# Shaping an antibody Fv against barrier-to-autointegration factor-like protein

The target is human barrier-to-autointegration factor-like protein. The site lies in its N-terminal half, across helices and their neighboring loops.

Target sequence: MDNMSPRLRAFLSEPIGEKDVCWVDGISHELAINLVTKGINKAYILLGQFLLMHKNEAEFQRWLICCFGATECEAQQTSHCLKEWCACFL

Starting Fv: VH: QVQLVQSGAEVKKPGASVKVSCKAFGYTFTDYYMHWVRQAPGQGLEWVGWIYPYDGGTNYAQKFQGRVTMTRDTSISTAYMELSRLRSDDTAVYYCARALNSSSPMDGIGYWGQGTMVTVSS VL: DIQMTQSPSSVSASVGDRVTIACRASQSVYKYLNWYQQRPGKAPQLLIYAATSLQSGVPSRFSGSGSGTDFTLTINSLQPEDFATYYCQQSFSRYWTFGGGTKLEIK

Structure prediction before any mutation:
Amino acid sequence: MDNMSPRLRAFLSEPIGEKDVCWVDGISHELAINLVTKGINKAYILLGQFLLMHKNEAEFQRWLICCFGATECEAQQTSHCLKEWCACFL
Amino acid sequence: QVQLVQSGAEVKKPGASVKVSCKAFGYTFTDYYMHWVRQAPGQGLEWVGWIYPYDGGTNYAQKFQGRVTMTRDTSISTAYMELSRLRSDDTAVYYCARALNSSSPMDGIGYWGQGTMVTVSS
Amino acid sequence: DIQMTQSPSSVSASVGDRVTIACRASQSVYKYLNWYQQRPGKAPQLLIYAATSLQSGVPSRFSGSGSGTDFTLTINSLQPEDFATYYCQQSFSRYWTFGGGTKLEIK
């Protein structure tokens, strides 16, 4: 069927707004717990970090893995989600 | 409209297994987490776990690790919960329940099945 | 596991009353707290999600408040159909947990 995950499709369907961090595709429940506990509770905070890193996916992925325990798969999905969002809305 | 239809009541002996089915209607089955929640007679609600039908990933409450298996068949929009090595204190109504939102696994449960009574007696 | 403690365990009230039900988490669940209503013999139904957000179709006399560890469900102007058991439930941690329930009975 469709190559796009249900979460990615939902995230790209509207502006980021005040969405919780767990709305970002690639953010598993366990990763979301780690992020929220450290004060990263909104999707726009992840977007802000991605933008500060000049949309450098590799650097963003390393940060997620190193600081929050993301898997490589989760980190890749997350950076892809944010990159696609930027392409649709910026 | 969202509807979850569960299989009928089961009577089992201790040591047996039970498999409850939950057929989904009115939405894209693979888009939403499916939870299982049980309620012993006269008691409160107890979360058993969830399955994500898109990829088959699962998460089980610690109490049920090693005894519960959740599966799904996406071709017929049906989720399953199997509980093995049954004990008398597993007697309960078992509900399947769909997550509220497809994008937020932390927003709770939006829609519930009718429940399936499982009775475990010797 | 995060323990969810509801109080009171039961409450008697009259139609038209204002009722509050408390829920306390053993550690912060931030805003990831949901409220369910269960009428006798029926499946539970969602009332409130994310601590304060009213589910579609739920009457405005229901409201939720709180964050972190302390939460409250309020029913303003109690109606006959509101006599049920109410459960809080945290969806923050890896393992979800429910409160013990609060049975709301007609006085």

Every structure and binding effect here is a computational prediction, with no experimental measurement behind it. Numbering runs sequentially along each chain and follows no antibody scheme.

At the start, the heavy chain meets target Ser5, Pro6 and Arg9, and its CDR-H3 loop lies against target Cys22, Trp23 and His29. The light chain covers target Asp20, His29, Glu30, Ile33 and Val36. Each mutant is compared with its parent, the best design so far.

## 1. Heavy-chain S104F + D107W

In CDR-H3, heavy-chain Ser104 rests on target Trp23, and heavy-chain Asp107 sits near the like-charged target Asp20. S104F + D107W is predicted to be strongly unfavorable for binding.

The phenylalanine reaches target Cys22, Ser28, His29 and Ala32, and the tryptophan hydrogen-bonds to target Asp20. However, light-chain Tyr32 loses its own bond to that aspartate, and heavy-chain Asp31 leaves target Pro6 and Arg9. The two large rings may disrupt more than they add.

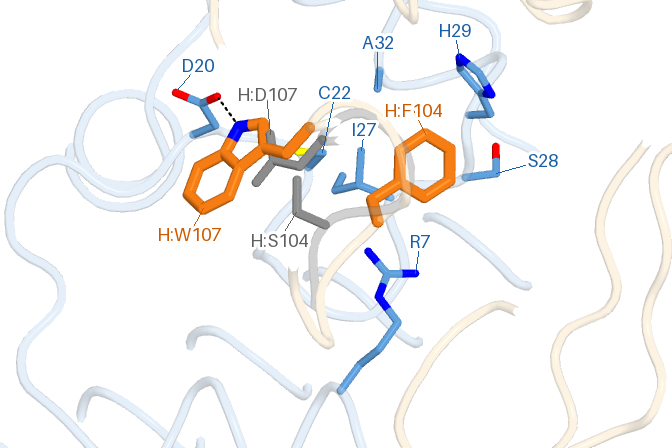
Heavy-chain S104F + D107W near target Asp20, Cys22 and His29, with old side chains gray, new ones orange and target residues blue. The close-ups each come from a single predicted structure, whose polar contacts are dashed; some don't hold up in repeat predictions, and the text doesn't count them.

## 2. Heavy-chain P105F + light-chain R94K

Heavy-chain Pro105 touches target Cys22, while light-chain Arg94 in CDR-L3 forms a salt bridge with target Glu30. Predicted binding improves relative to the parent, and both substitutions are carried forward.

The lysine preserves the salt bridge, and the phenylalanine spreads over target Arg7, Cys22, Ser28 and His29. Broader packing is a plausible reason, although the two substitutions are not tested separately.

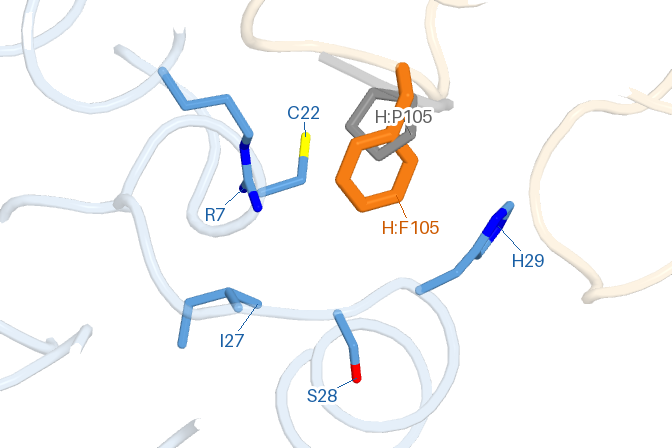
Heavy-chain P105F beside target Arg7, Cys22, Ser28 and His29.

## 3. Heavy-chain S102P + light-chain K31N

Heavy-chain Ser102 only grazes target Arg7 and Ala10. Light-chain Lys31 in CDR-L1 pairs with target Asp20 but also lies near target Lys42. This variant keeps roughly the same predicted affinity, so the parent stays.

The proline meets target Ala10 and Trp23, and the asparagine makes no lasting contact. Removing the lysine takes away both an attraction and a repulsion, which may offset each other.

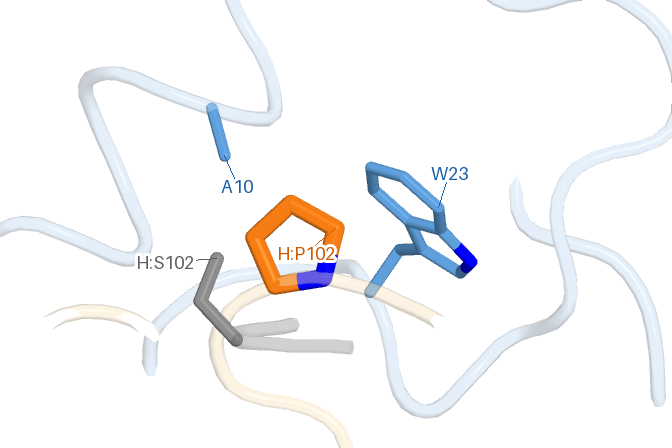
Heavy-chain S102P with target Ala10 and Trp23.

## 4. Heavy-chain G57D + N101H

Heavy-chain Gly57 in CDR-H2 has no stable contact with the target, and heavy-chain Asn101 lies against target Trp23. Introduce G57D + N101H and you get no real shift in computed binding, so the pair is set aside.

The aspartate finds no partner, and the histidine takes over the same tryptophan contact. Both positions keep their roles, which probably explains the result.

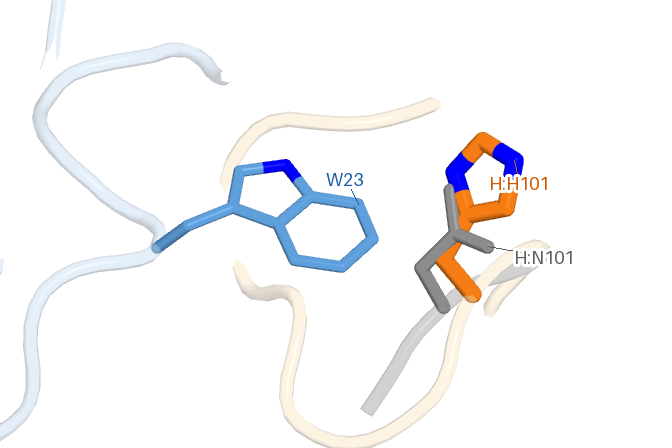
Heavy-chain N101H next to target Trp23.

## 5. Heavy-chain N101L + light-chain Y30L

Heavy-chain Asn101 contacts target Trp23, and light-chain Tyr30 covers target Val36. In the prediction, the pair is highly unfavorable for binding.

Each leucine keeps its predecessor's partner, while contacts around CDR-H3 reshuffle. Similar reshuffling occurs in the neutral mutants, so the contacts do not explain a loss this large.

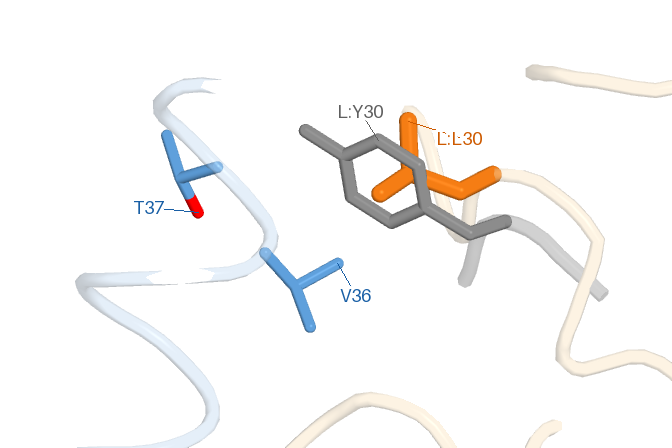
Light-chain Y30L beside target Val36 and Thr37.

## 6. Heavy-chain D31W + light-chain S93A

Heavy-chain Asp31 in CDR-H1 leans on target Pro6 and forms a salt bridge with target Arg9. Light-chain Ser93 hydrogen-bonds through its backbone to target His29. Modelled binding is essentially unchanged from the parent, which is retained.

The tryptophan gives up the salt bridge but still covers the proline, and heavy-chain Tyr54 gains a bond to the backbone of target Asn3, possibly in compensation. The alanine keeps the backbone bond, which needs no serine hydroxyl.

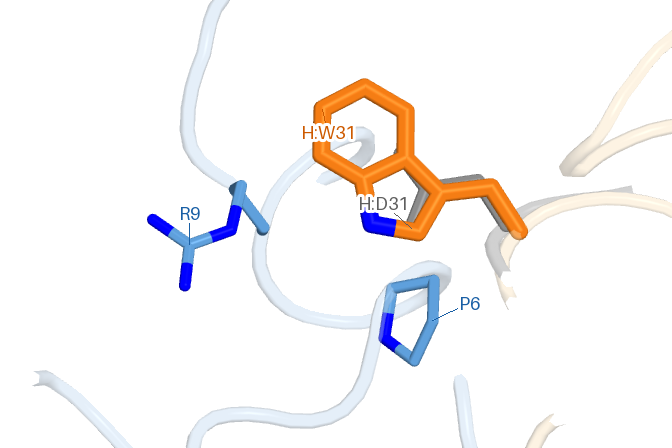
Heavy-chain D31W with target Pro6 and Arg9.

## 7. Heavy-chain G57D + light-chain K31N

Heavy-chain Gly57 has no regular partner, and light-chain Lys31 lies near target Asp20 and Lys42. The variant combining these substitutions holds its predicted affinity and is not adopted.

Neither new side chain engages the target steadily. As in mutant 3, light-chain Tyr30 picks up target Thr37, and the lysine's salt bridge appears dispensable.

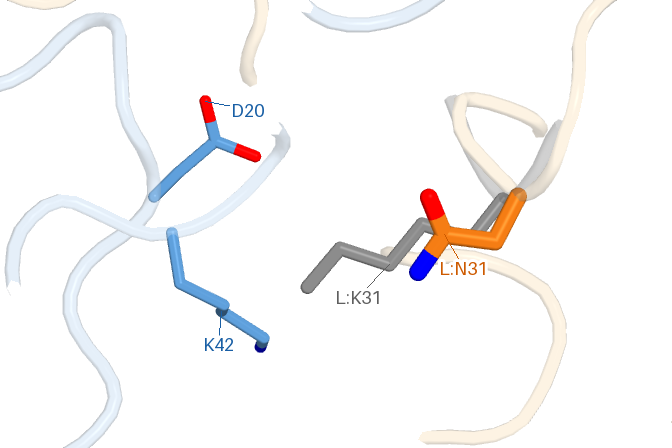
Light-chain K31N with target Asp20 and Lys42.

## 8. Heavy-chain N101H + S102V

Heavy-chain Asn101 sits on target Trp23, while heavy-chain Ser102 brushes target Arg7 and Ala10. Make both substitutions and the result is an improvement in predicted binding. This mutant becomes the parent.

The histidine stays on the tryptophan, and the valine settles against target Pro6 and Ala10, a nonpolar patch suited to a compact hydrophobic group. Because N101H is also part of neutral mutant 4, the valine is the likelier contributor, but it is not tested alone.

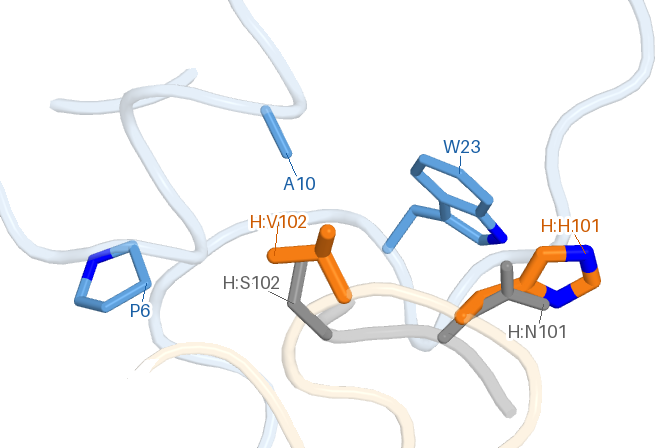
Heavy-chain N101H + S102V against target Pro6, Ala10 and Trp23.

## 9. Heavy-chain M106W

Heavy-chain Met106 fits against target Cys22 and His29. M106W is computed to be unfavorable for binding.

The indole adds target Val21, Ala32, Ile33 and Val36, plus a hydrogen bond to target His29. Meanwhile, heavy-chain His101 loses target Trp23, heavy-chain Phe105 loses target Arg7, and light-chain Tyr32 loses target Val36. The rigid ring seems to win its contacts at the expense of its neighbors.

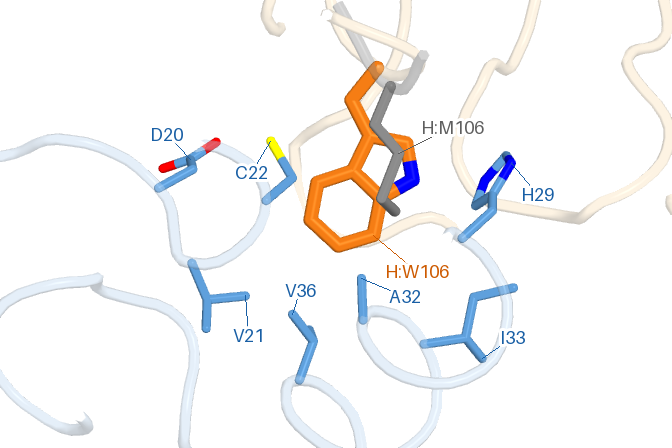
Heavy-chain M106W among target Val21, Cys22, His29, Ala32, Ile33 and Val36.

## 10. Heavy-chain V102W

Heavy-chain Val102 occupies the patch formed by target Pro6 and Ala10. With V102W, predicted binding is greatly weakened relative to the parent.

The tryptophan trades target Pro6 for Arg9. Target Arg7 also loses its backbone bond with heavy-chain Ser103 and its packing with heavy-chain Phe105. The ring is probably too large for the loop to sit as before.

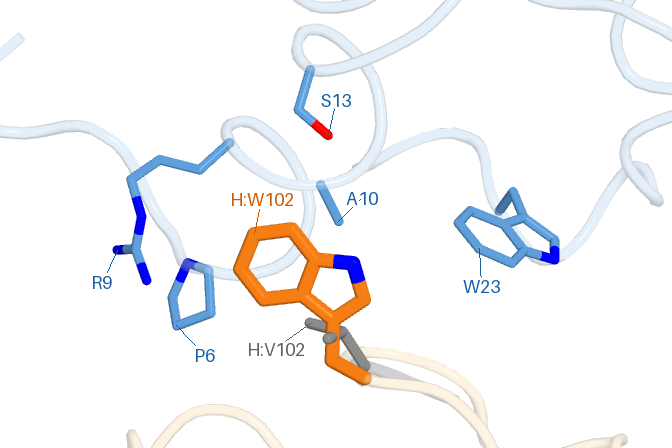
Heavy-chain V102W near target Pro6, Arg9 and Ala10.

## 11. Heavy-chain D31G + light-chain S93H

Heavy-chain Asp31 engages target Pro6 and Arg9, and the backbone of light-chain Ser93 bonds to target His29. This variant loses predicted affinity.

The glycine has no salt bridge and hardly reaches the proline, while the histidine only skims target His29 and Ile33. Light-chain Lys94 also separates from target Glu30. From this mutant alone, either substitution could be responsible.

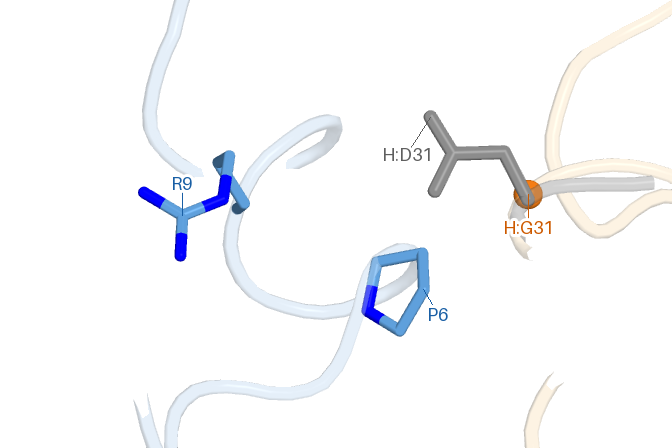
Heavy-chain D31G with target Pro6 and Arg9.

## 12. Light-chain S93H

Now only light-chain Ser93, with its backbone bond to target His29, is replaced. Introduce S93H and modelled binding scarcely shifts, leaving the parent in place.

The histidine again makes only glancing contact, so the backbone bond seems expendable here. The decline in mutant 11 therefore points to heavy-chain D31G, alone or in combination with the histidine.

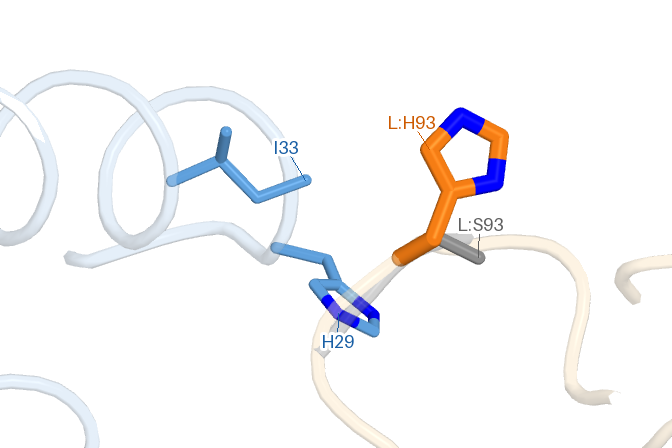
Light-chain S93H beside target His29 and Ile33.

## 13. Heavy-chain S103A

In this parent, heavy-chain Ser103 lies against target Arg7 and hydrogen-bonds to its backbone. S103A is predicted to be slightly favorable for binding, and it is carried forward.

The alanine keeps the packing and drops the hydrogen bond, so the contacts alone do not explain the small gain. Perhaps the bond does not repay the cost of stripping water from the hydroxyl.

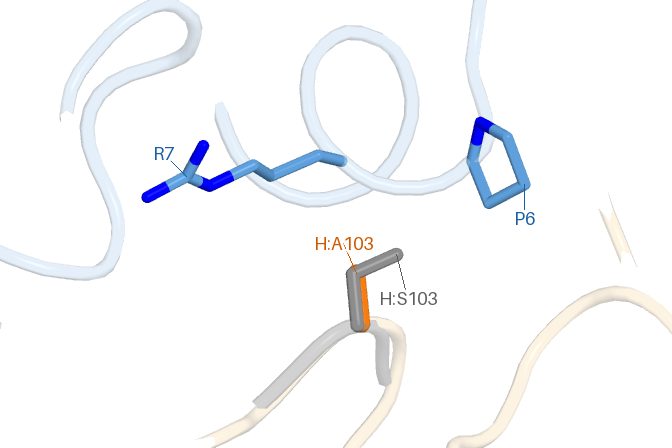
Heavy-chain S103A next to target Pro6 and Arg7.

## 14. Heavy-chain D31Q + light-chain Y32I

Heavy-chain Asp31 contacts target Pro6 and Arg9. Light-chain Tyr32 lies against target Asp20 and Val36 and hydrogen-bonds to the aspartate. Computed binding is much weaker than the parent's.

The glutamine only grazes target Ala10 and Ser13, the isoleucine retains just target Val36, and the Fv shifts on the target. Losing a polar anchor from each chain at once may be what lets it move.

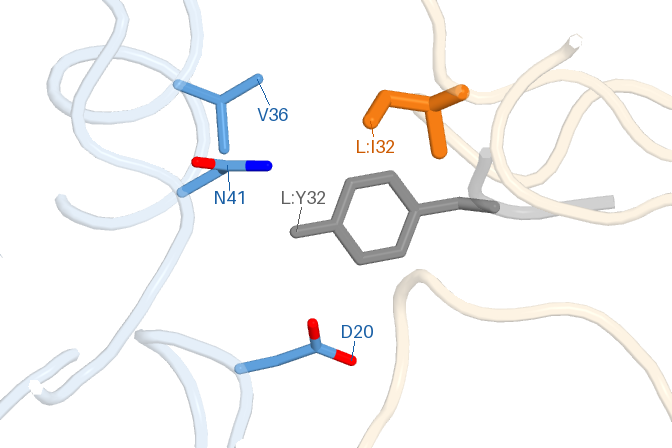
Light-chain Y32I with target Asp20, Val36 and Asn41.

## 15. Heavy-chain F105W + light-chain Y30S

Heavy-chain Phe105 spans target Arg7, Cys22, Ser28 and His29, and light-chain Tyr30 rests on target Val36. The variant suffers a large loss of predicted affinity.

The tryptophan exchanges target Cys22 for Ile27. The serine scarcely reaches target Val36, which light-chain Tyr32 also releases. Both mutants that replace light-chain Tyr30 fare very badly, suggesting that its ring matters, though each carries a second substitution.

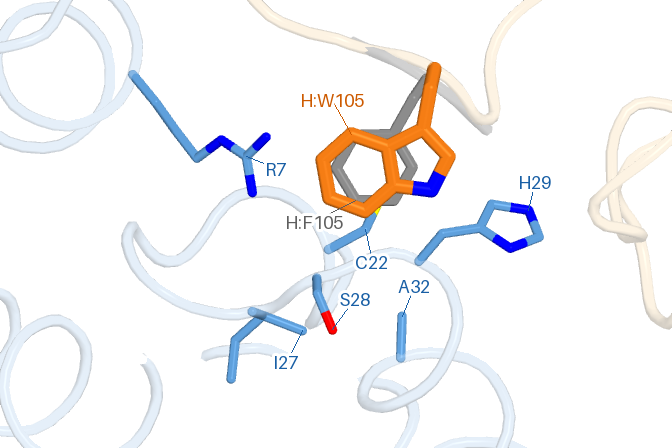
Heavy-chain F105W among target Arg7, Cys22, Ile27, Ser28 and His29.

## 16. Light-chain Y32K

Light-chain Tyr32 supplies a hydrogen bond to target Asp20 and packing across target Asp20 and Val36. Put lysine there and you get a decline in predicted binding.

The lysine forms a salt bridge with that aspartate, but the packing disappears, and heavy-chain Asp107 now sits close to the same negative charge. A flexible charged chain apparently cannot replace a ring that both packs and hydrogen-bonds.

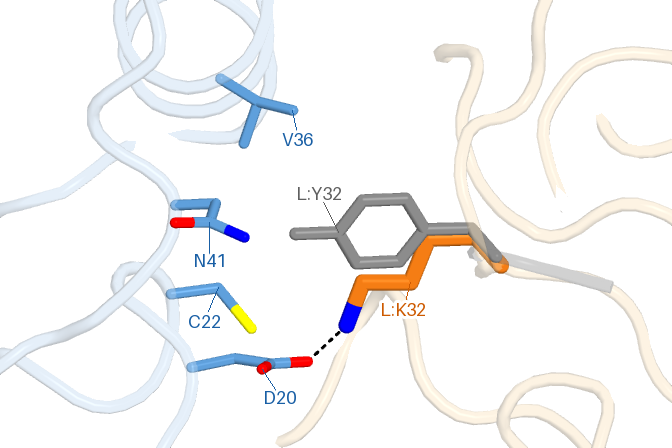
Light-chain Y32K near target Asp20, Cys22, Val36 and Asn41.

## 17. Heavy-chain M106F + D107V

Heavy-chain Met106 contacts target Cys22 and His29, while heavy-chain Asp107 just brushes target Trp23. M106F + D107V is expected to be unfavorable for binding.

The phenylalanine adds target Ala32, Ile33 and Val36, and the valine finds no steady partner. Heavy-chain Ala103 moves from target Arg7 to Cys22 and Trp23. As in mutant 9, a ring in place of the methionine may displace the loop, although the valine could share the blame.

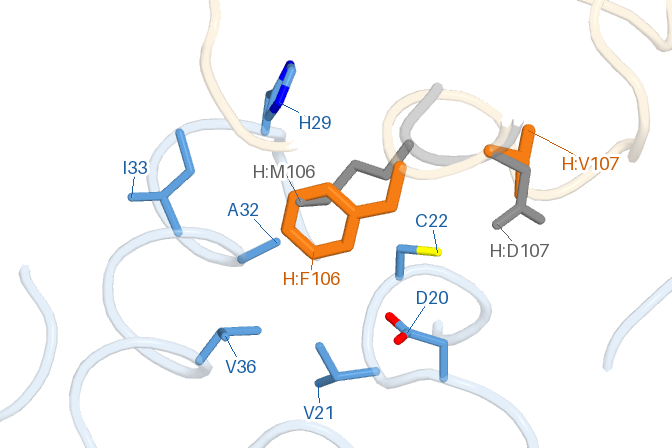
Heavy-chain M106F + D107V near target Asp20, Cys22, His29, Ile33 and Val36.

## 18. Heavy-chain F105G + light-chain K94R

Heavy-chain Phe105 covers target Arg7, Cys22, Ser28 and His29, and light-chain Lys94 pairs with target Glu30. The prediction for this mutant is weakened binding relative to the parent.

The arginine maintains the salt bridge, whereas the glycine offers only a backbone bond to target His29. Lost aromatic packing is a likely cause, but these two positions again change together.

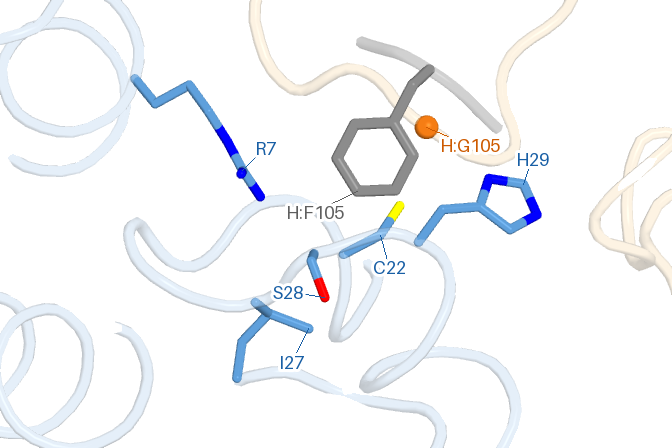
Heavy-chain F105G beside target Arg7, Cys22, Ser28 and His29.

## What the target wants from a binder

The best design is mutant 13, which carries heavy-chain N101H + S102V + S103A + P105F and light-chain R94K. It is predicted to bind far better than the starting Fv, and its interface is modelled with confidence.

Final Fv: VH: QVQLVQSGAEVKKPGASVKVSCKAFGYTFTDYYMHWVRQAPGQGLEWVGWIYPYDGGTNYAQKFQGRVTMTRDTSISTAYMELSRLRSDDTAVYYCARALHVASFMDGIGYWGQGTMVTVSS VL: DIQMTQSPSSVSASVGDRVTIACRASQSVYKYLNWYQQRPGKAPQLLIYAATSLQSGVPSRFSGSGSGTDFTLTINSLQPEDFATYYCQQSFSKYWTFGGGTKLEIK

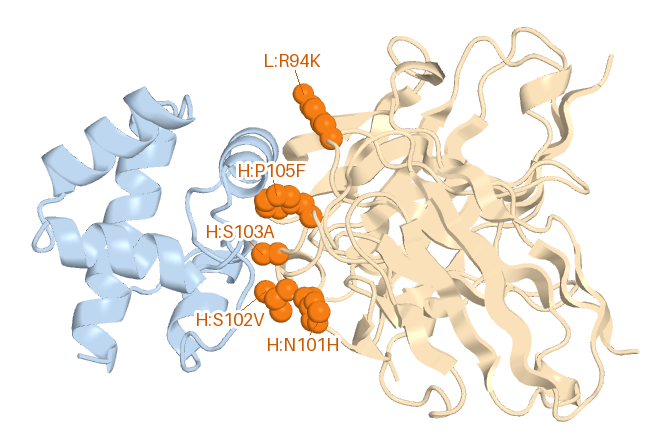
The final complex, with the target pale blue, the binder pale orange and the side chains that differ from the start as orange spheres.

The predictions favor a CDR-H3 whose side chains match the space available. That means a compact hydrophobic residue at heavy-chain 102 against target Pro6 and Ala10, phenylalanine at heavy-chain 105 across target Arg7, Cys22, Ser28 and His29, and flexible methionine at heavy-chain 106. Alanine has a slight edge over serine at heavy-chain 103, and either histidine or asparagine at heavy-chain 101 can cover target Trp23.

Around this loop, the predictions favor light-chain Tyr32 on target Asp20 and Val36, and probably light-chain Tyr30 on the same valine. A positive residue at light-chain 94 complements target Glu30, though no uncharged alternative is tested. Heavy-chain 31 appears to want a side chain able to reach target Pro6, as aspartate and tryptophan can. Heavy-chain 57 and light-chain 31 and 93 seem more tolerant.

The changes to avoid are tryptophan at heavy-chain 102 or 106, paired aromatics at heavy-chain 104 and 107, and, on less direct evidence, glycine at heavy-chain 31 or 105. Against this target, a new contact tends not to help predicted binding when it costs the neighboring residues theirs.